Interviewer: The target is a TetR family transcriptional regulator from Microbacteriaceae: MTSTTSTRDLILDAFESIVIDNGERTATLDAVAKQAGVSKGGLLYHFASKNELVDGEIQRLTKLAEEEVAELMAAPDGMVSRFMRLSIAEDTPLDRAFTIASRLAQSGRYPNVIVALEKVENTWLRMLTDALGDPVVARMVLLMSDGLYYRSALFPSGENVTPDTDELLGAVDQLIAARSHR

The starting binder is a nanobody, numbered sequentially along its chain: QVQLVESGGGLAKPGGSLRLSCVATGTLFGKTTMGWYRQAPGKDRELVAEIDSDGDEDYADSVKGRFTISRDDAKNAVYLQMSDLKSEDTAVYYCNIFSFDISGGHRSDEEYWGQGTRVTVSS

Folding the sequences together gives this model.
């Protein structure tokens, strides 16, 4: 029920919208308050500074990434299979959180965002390594996922970013088997 | 009672410079966010520059690279250094200071505005 959305969440949603639509440099406290439909005092009650807005975005990214890990670990089609299928940007809340974090990191103003992104990536690498049993192949899968994600965002015409996931997974399995024999 | 005293406005030629100053009398409580707004004839008041309680500065696109906001918390002051002035910068400039304290679930805030100082840029 959207009536239960907290004021804090409305402010973060406004911050996200401004960053996505107009860039990080346009996301003044004044603009965020206006976009969220709250007074400046209402905004400052929840976020005393722009750094605190950015911290709020880091918390969202972290929570969504943790939920993603839990979903992957429970995937009936297998964790690696599900990980590869999720490599296509589809404007999910997690996709939105990564987009915002990437924009904030690129500004050069928020080093803690870079740390948060690295932490998520390291968690995924660790998860893939445990599942695949081969850290080299795990990194290859992670880099492949990054490439698919980047291309899906850059080339929205679908055809160039929708690989046959079953064929890729088969190749990954063959590579692991070949490497483990030696 | 807190009052904001602005100074530094006036007449400038295109390409010139002005420095606006704003000093709060009395005691500001809690944390503060400070800014400069302007209003040209027939237009809405717009944010020019803002500096938050952590010292992060943000600017309207129209003044980026030309104006610099700064604050001096010991003097309860906020400044706007305006360089490379253009006729489009002609407006009344208003100082804004927002005091807030959110400790212990208690919320206190007060917003203070200056009376405005006129800046005119003409050839």
């Amino acid at each position: 029920m959207t009536s239960t959305t907290s004021t804090r969440d409305l402010i973060l949603d406004a911050f996200e919208s401004i960053v996505i639509d107009n860039g990080e440099r346009t996301a003044t406290l004044d603009a965020v308050a206006k976009q969220a439909g709250v007074s400046k005092g209402g905004l400052l009650y929840h976020f005393a500074s722009k750094n605190e807005l950015v911290d709020g975005e880091i918390q969202r990214l972290t929570k969504l990434a943790e939920e993603e890990v839990a979903e992957l670990m429970a995937a009936p089609d297998g964790m690696v299979s599900r990980f590869m299928r999720l490599s296509i940007a589809e404007d999910t809340p997690l996709d939105r959180a990564f987009t915002i974090a990437s924009r904030l990191a690129q500004s050069g103003r928020y080093p803690n965002v870079i740390v948060a992104l690295e932490k998520v990536e390291n968690t995924w690498l660790r998860m893939l390594t445990d599942a695949l049993g081969d850290p080299v192949v795990a990194r290859m899968v992670l880099l492949m996922s990054d490439g698919l994600y980047y291309r899906s965002a850059l080339f929205p015409s679908g055809e160039n970013v929708t690989p046959d996931t079953d064929e890729l997974l088969g190749a990954v399995d063959q590579l692991i088997a070949a490497r483990s024999h030696r | 009672q807190v009052q904001l005293v602005e100074s530094g406005g006036g007449l400038a030629k295109p390409g010139g410079s002005l420095r606006l100053s704003c000093v709060a009398t009395g005691t500001l409580f809690g944390k503060t966010t400070m800014g400069w707004y302007r209003q040209a004839p027939g237009k809405d008041r717009e944010l020019v520059a803002e500096i938050d309680s952590d010292g992060d500065e943000d600017y309207a696109d129209s003044v980026k690279g030309r104006f610099t906001i700064s604050r001096d918390d010991a003097k309860n002051a906020v400044y706007l250094q305006m360089s490379d002035l253009k006729s489009e910068d002609t407006a009344v400039y208003y100082c804004n200071i927002f005091s807030f304290d959110i400790s212990g679930g208690h919320r206190s805030d007060e917003e203070y505005w200056g009376q405005g100082t006129r800046v005119t840029v003409s050839s």

Where do they meet?

Designer: The site spans the target's N22 to N51, mostly helices and connecting loops, plus R109 and Y110. The binder's acidic CDR2 faces target K40, K50 and R109, while CDR3 lies against target G41, L44 and Y45. Every structure and outcome here comes from a computer prediction, not an assay.

Interviewer: Does D58Y, in CDR2, improve predicted binding?

Designer: No, it is a large regression. D58 forms salt bridges with target K50 and R109, despite lying near the target's acidic E24. Tyrosine packs against target T28 and K50 but loses both bridges, and binder E57 loses its backbone hydrogen bond to R109. The charge seems to matter more than bulk.

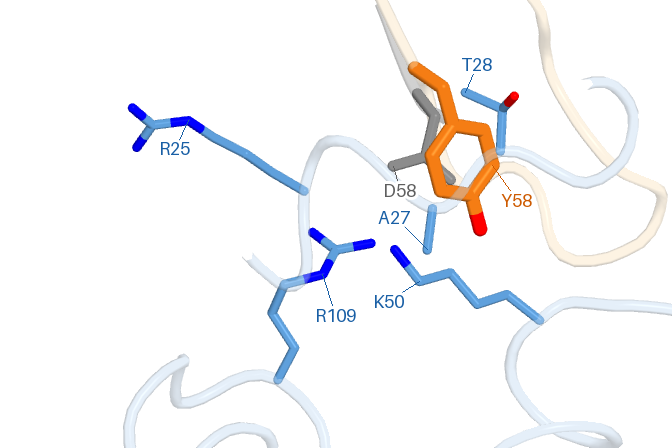
D58Y near target R25, T28, K50 and R109, with the old side chain gray, the new one orange and target residues blue. Only one of the repeated predictions is pictured each time, with dashes for its possible hydrogen bonds; the text follows the consensus of the predictions, so the two can differ.

Interviewer: Could E57T/D109N weaken the interaction?

Designer: Yes, it is predicted to. In CDR2, T57 loses the backbone bond to target R109. In CDR3, the binder's N109 hydrogen-bonds to the backbone of target G41, which aspartate only grazed. Other contacts shift too, so neither substitution can be blamed alone.

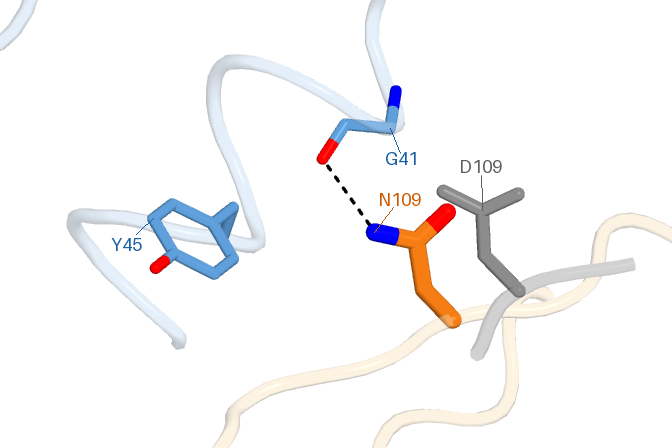
D109N with target G41 and Y45.

Interviewer: What impact does T33N/S53W have?

Designer: Predicted binding strength falls sharply, and the binder has no reliable placement. T33, in CDR1, lightly touched target L29, K40, L44 and A48, while S53, in CDR2, hydrogen-bonded to the A48 backbone. A polar amide may suit that greasy patch poorly, or tryptophan may be too large.

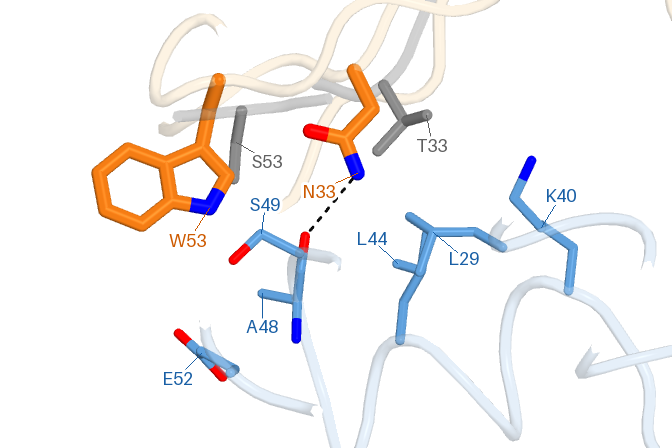
T33N/S53W near target L29, K40, L44 and A48.

Interviewer: With S53G, would you expect a stronger or weaker binder?

Designer: Weaker, in the prediction. Glycine loses the bond to target A48, and binder D54 stops packing against target S49. A new salt bridge from binder D56 to target R109 does not compensate. Glycine may loosen the loop.

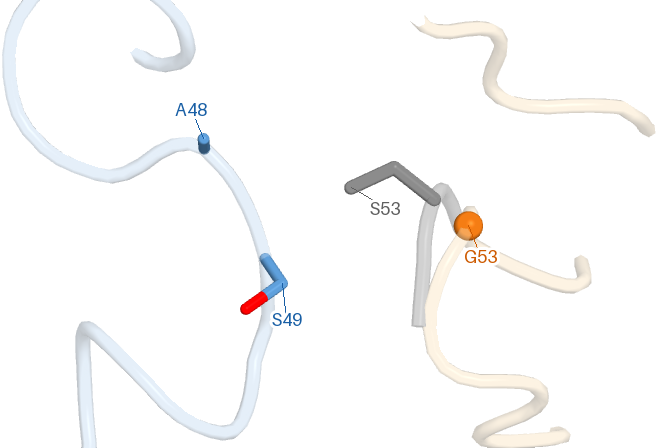
S53G with target A48 and S49.

Interviewer: Is Y59L/G105L an improvement?

Designer: No, a predicted regression. CDR2 position 59 only brushes target R25 either way, and CDR3 position 105 has no lasting contact. Binder E50 loses a hydrogen bond to the backbone of target D30, so the effect may be indirect.

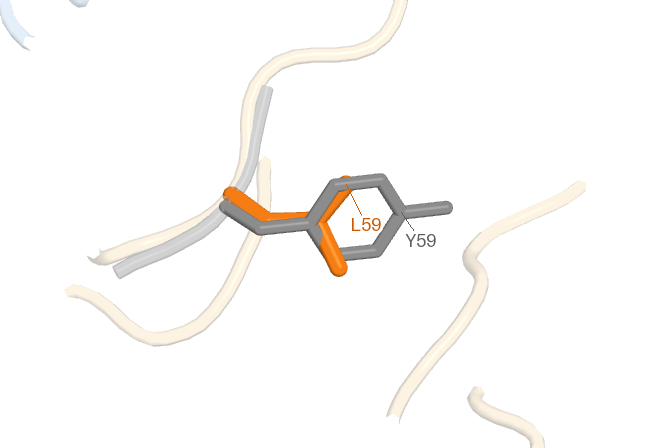
Y59L, with no target residue close enough to draw.

Interviewer: Could F98Q weaken binding?

Designer: Yes, severely, by the prediction. The CDR3 ring rests on target K40, G41 and L44, and with glutamine the complex cannot be placed confidently. A flat, nonpolar face probably suits the surface left open by that glycine.

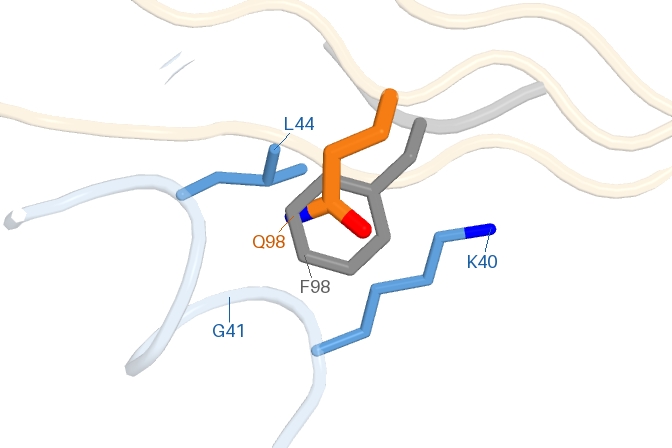
F98Q with target K40, G41 and L44.

Interviewer: How does R107V, in CDR3, affect binding?

Designer: Computed strength decreases. Both side chains pack against target Y45. Binder D58 and Y59 gain contacts with target R25, while binder S53 loses its bond to target A48. These mixed changes offer no clear explanation.

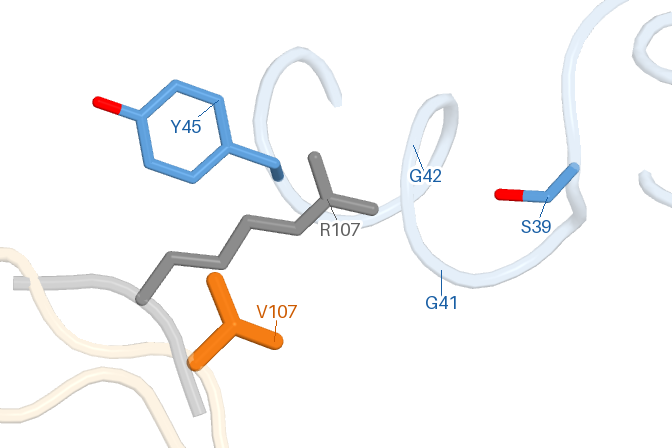
R107V near target G41 and Y45.

Interviewer: Would E50Y/S53N be stronger or weaker?

Designer: Much weaker as modelled, with no dependable binding position. E50, in CDR2, packs against target T28 and L29, hydrogen-bonds to the L29 and D30 backbone, and pairs with K40. Tyrosine lacks the charge for that network, though the S53 substitution could also contribute.

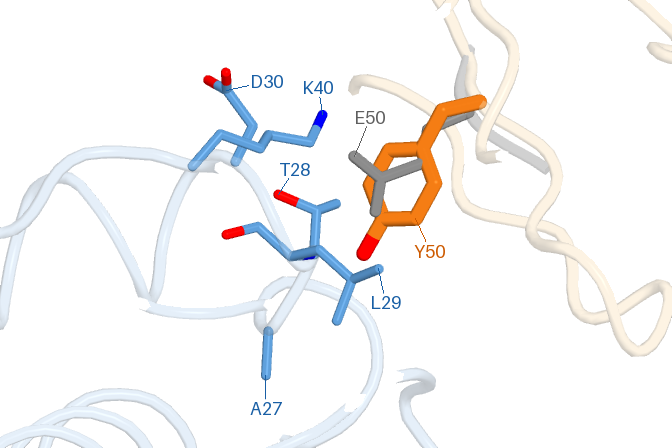
E50Y laid onto the earlier design's pose, near target T28, L29, D30 and K40.

Interviewer: Does T33V improve on the starting design?

Designer: Yes, a predicted improvement, and it becomes the current lead. Swapping a hydroxyl for a methyl turns glancing contact into packing against target L29 and L44, plausibly a better match for two leucines. Binder D56 now packs against target K50, and binder D58 and Y59 engage target R25. The bond from binder S53 to target A48 disappears, so it is evidently dispensable.

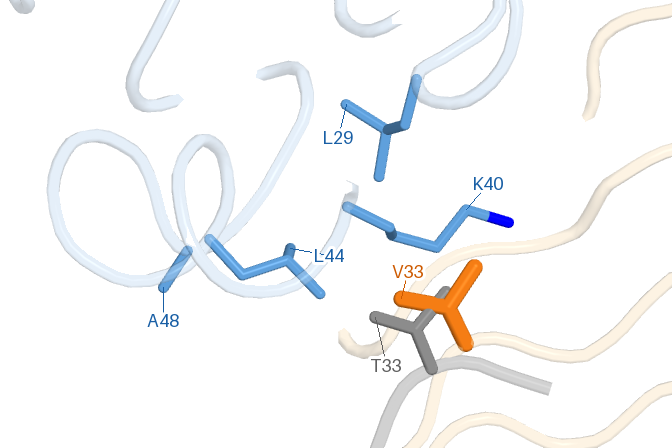
T33V with target L29, K40, L44 and A48.

Interviewer: Could E57Y weaken the current lead?

Designer: Unlikely; predicted binding stays similar. Y57 keeps the backbone bond to target R109 and adds one to R25, while binder D56 bonds to target N51. The extra bonds bring no clear benefit, so E57 stays.

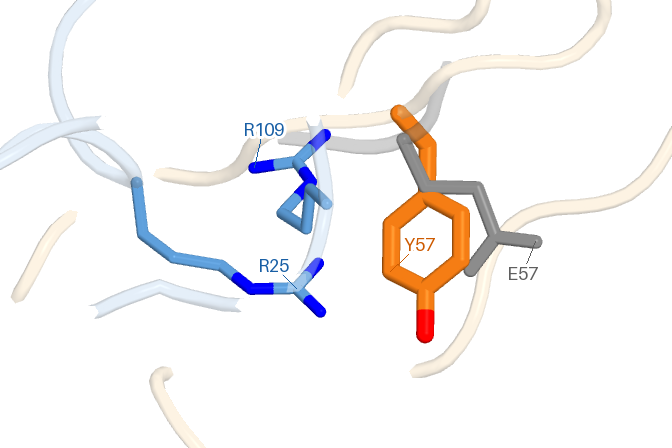
E57Y with target R25 and R109.

Interviewer: What is the impact of F29Y, in CDR1?

Designer: Expected binding strength decreases. Neither ring makes steady target contact, yet the packing of binder D56 against target K50 disappears, as do the D58 and Y59 contacts with target R25. F29 may support the binder's shape.

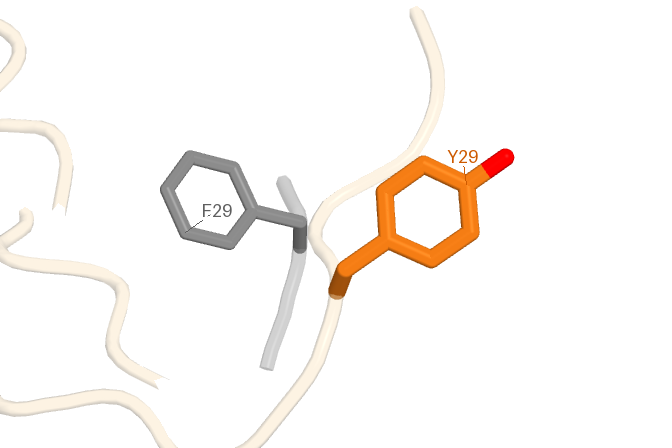
F29Y, with no target residue close enough to draw.

Interviewer: Would you call D58Y/F98E stronger or weaker?

Designer: Far weaker in the prediction, with no trustworthy arrangement of the complex. It removes the charge pairing with target K50 and R109 and the ring covering target G41 and L44. Substitutions at each position have already fared badly alone.

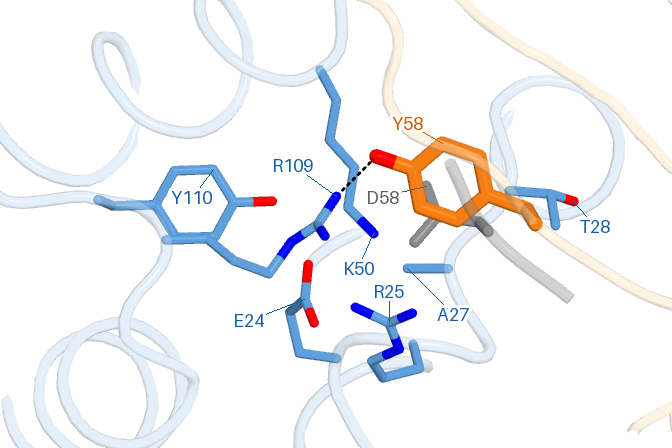
D58Y near target R25, T28, K50 and R109.

Interviewer: Does E57D represent an improvement?

Designer: Yes, binding is predicted to improve, and D57 joins V33 in the current lead. It keeps the backbone bond to target R109 and adds a salt bridge with R25. The shorter side chain probably positions the same charge better.

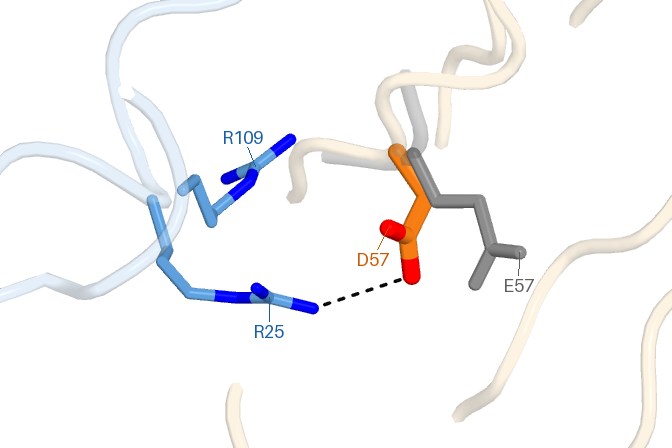
E57D with target R25 and R109.

Interviewer: Could D56N/R107L weaken the interaction?

Designer: Unlikely; it is predicted to strengthen it, and both carry forward. N56 gives up aspartate's contacts with target R109, salt bridge included, but stays against K50 and hydrogen-bonds to N51. L107 packs against target G41, where arginine had bonded to the backbone and leaned on Y45. Binder D54 gains packing with target N51, and binder G105 a backbone bond to target Y45. The credit belongs to the pair.

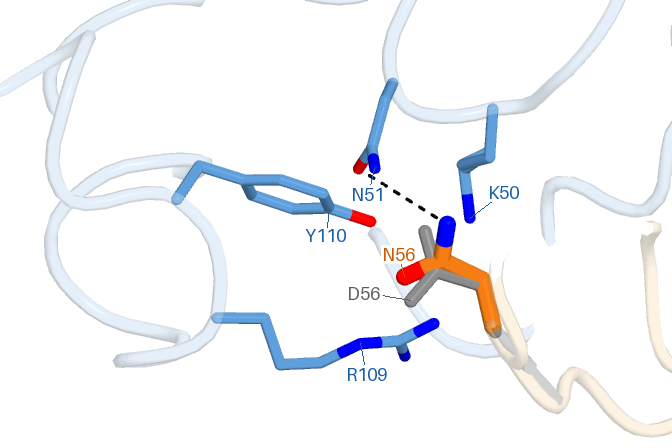
D56N near target K50, N51 and R109.

Interviewer: What does F100Y/I102Y do to binding?

Designer: Predicted strength is essentially unaffected, so the current lead stands. Both CDR3 tyrosines keep the old packing, Y100 against target L44 and A48, and Y102 against Y45, now also G41 and L44. They add hydrogen bonds to the target's A48 and G41 backbone. Losses elsewhere, including binder E50's bridge to target K40, may cancel those gains.

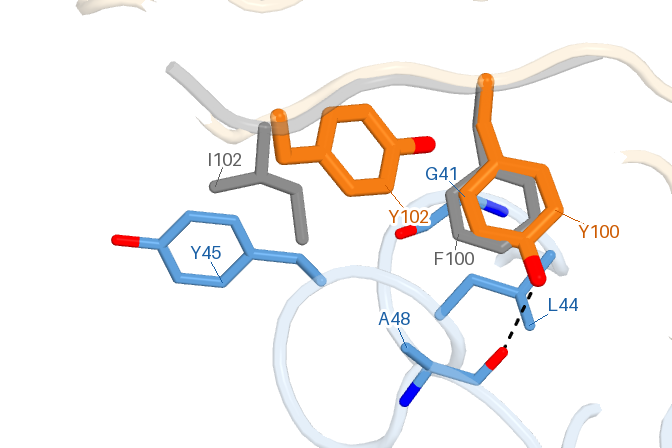
F100Y/I102Y with target G41, L44, Y45 and A48.

Interviewer: With E50Y alone, is the binder stronger or weaker?

Designer: Far weaker, as computed, and again without a credible placement. This round isolates the glutamate, whose bonds to the target's L29 and D30 backbone and bridge to K40 appear to anchor the interface.

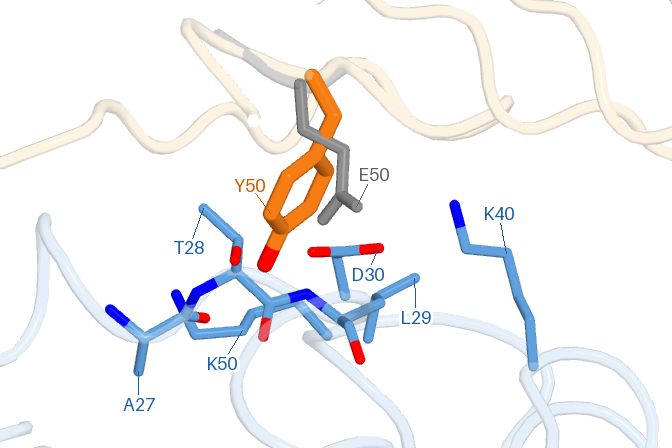
E50Y laid onto the earlier design's pose, near target T28, L29, D30 and K40.

Interviewer: Is D54Q, in CDR2, an improvement?

Designer: No; predicted binding is neither better nor worse, and D54 stays. Aspartate hydrogen-bonds to and packs against target S49 and N51, whereas glutamine keeps only the S49 packing. Those bonds seem to contribute little.

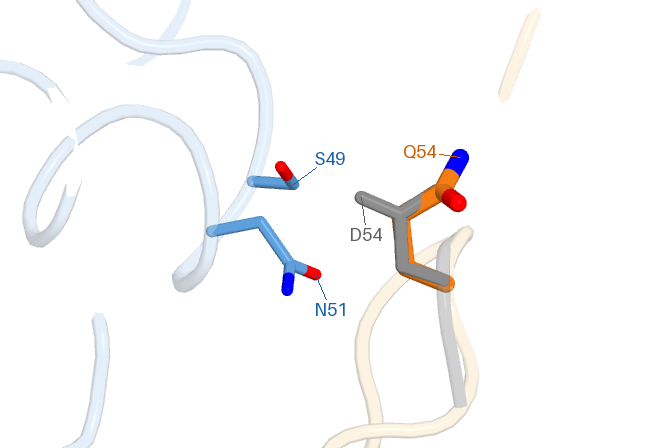
D54Q with target S49 and N51.

Interviewer: Which design comes out best?

Designer: T33V/D56N/E57D/R107L, predicted to bind far better than the start, with a confidently modelled interface: QVQLVESGGGLAKPGGSLRLSCVATGTLFGKTVMGWYRQAPGKDRELVAEIDSDGNDDYADSVKGRFTISRDDAKNAVYLQMSDLKSEDTAVYYCNIFSFDISGGHLSDEEYWGQGTRVTVSS

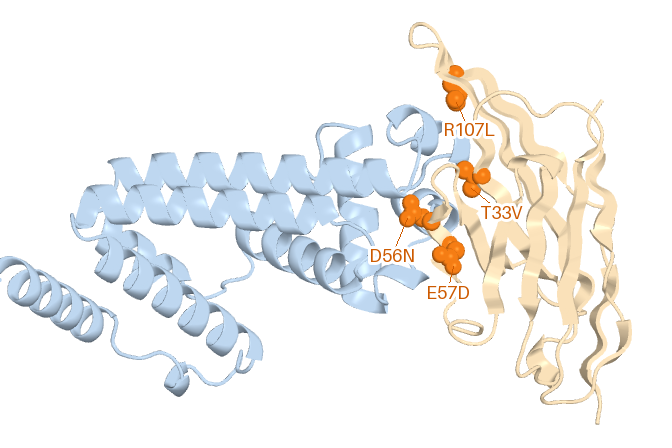
The final complex, target pale blue and binder pale orange, with side chains that differ from the start as orange spheres.

Interviewer: What does this target want from a binder?

Designer: The predictions favor well-placed acids beside a nonpolar patch. The binder's E50 meets target K40 and the L29 and D30 backbone, D58 meets K50 and R109, and the short D57 meets R25. Binder V33 and F98 cover target L29, G41 and L44, while positions 100 and 102 accept tyrosines together without gain. N56 and L107 are favored as a pair, and position 54 tolerates glutamine.

The predictions disfavor tyrosine at binder positions 50 or 58, a polar residue at 98, glycine at 53 and valine at 107. They also caution against treating residues away from the target, such as the binder's F29, as free to change, or assuming that extra hydrogen bonds make a better design.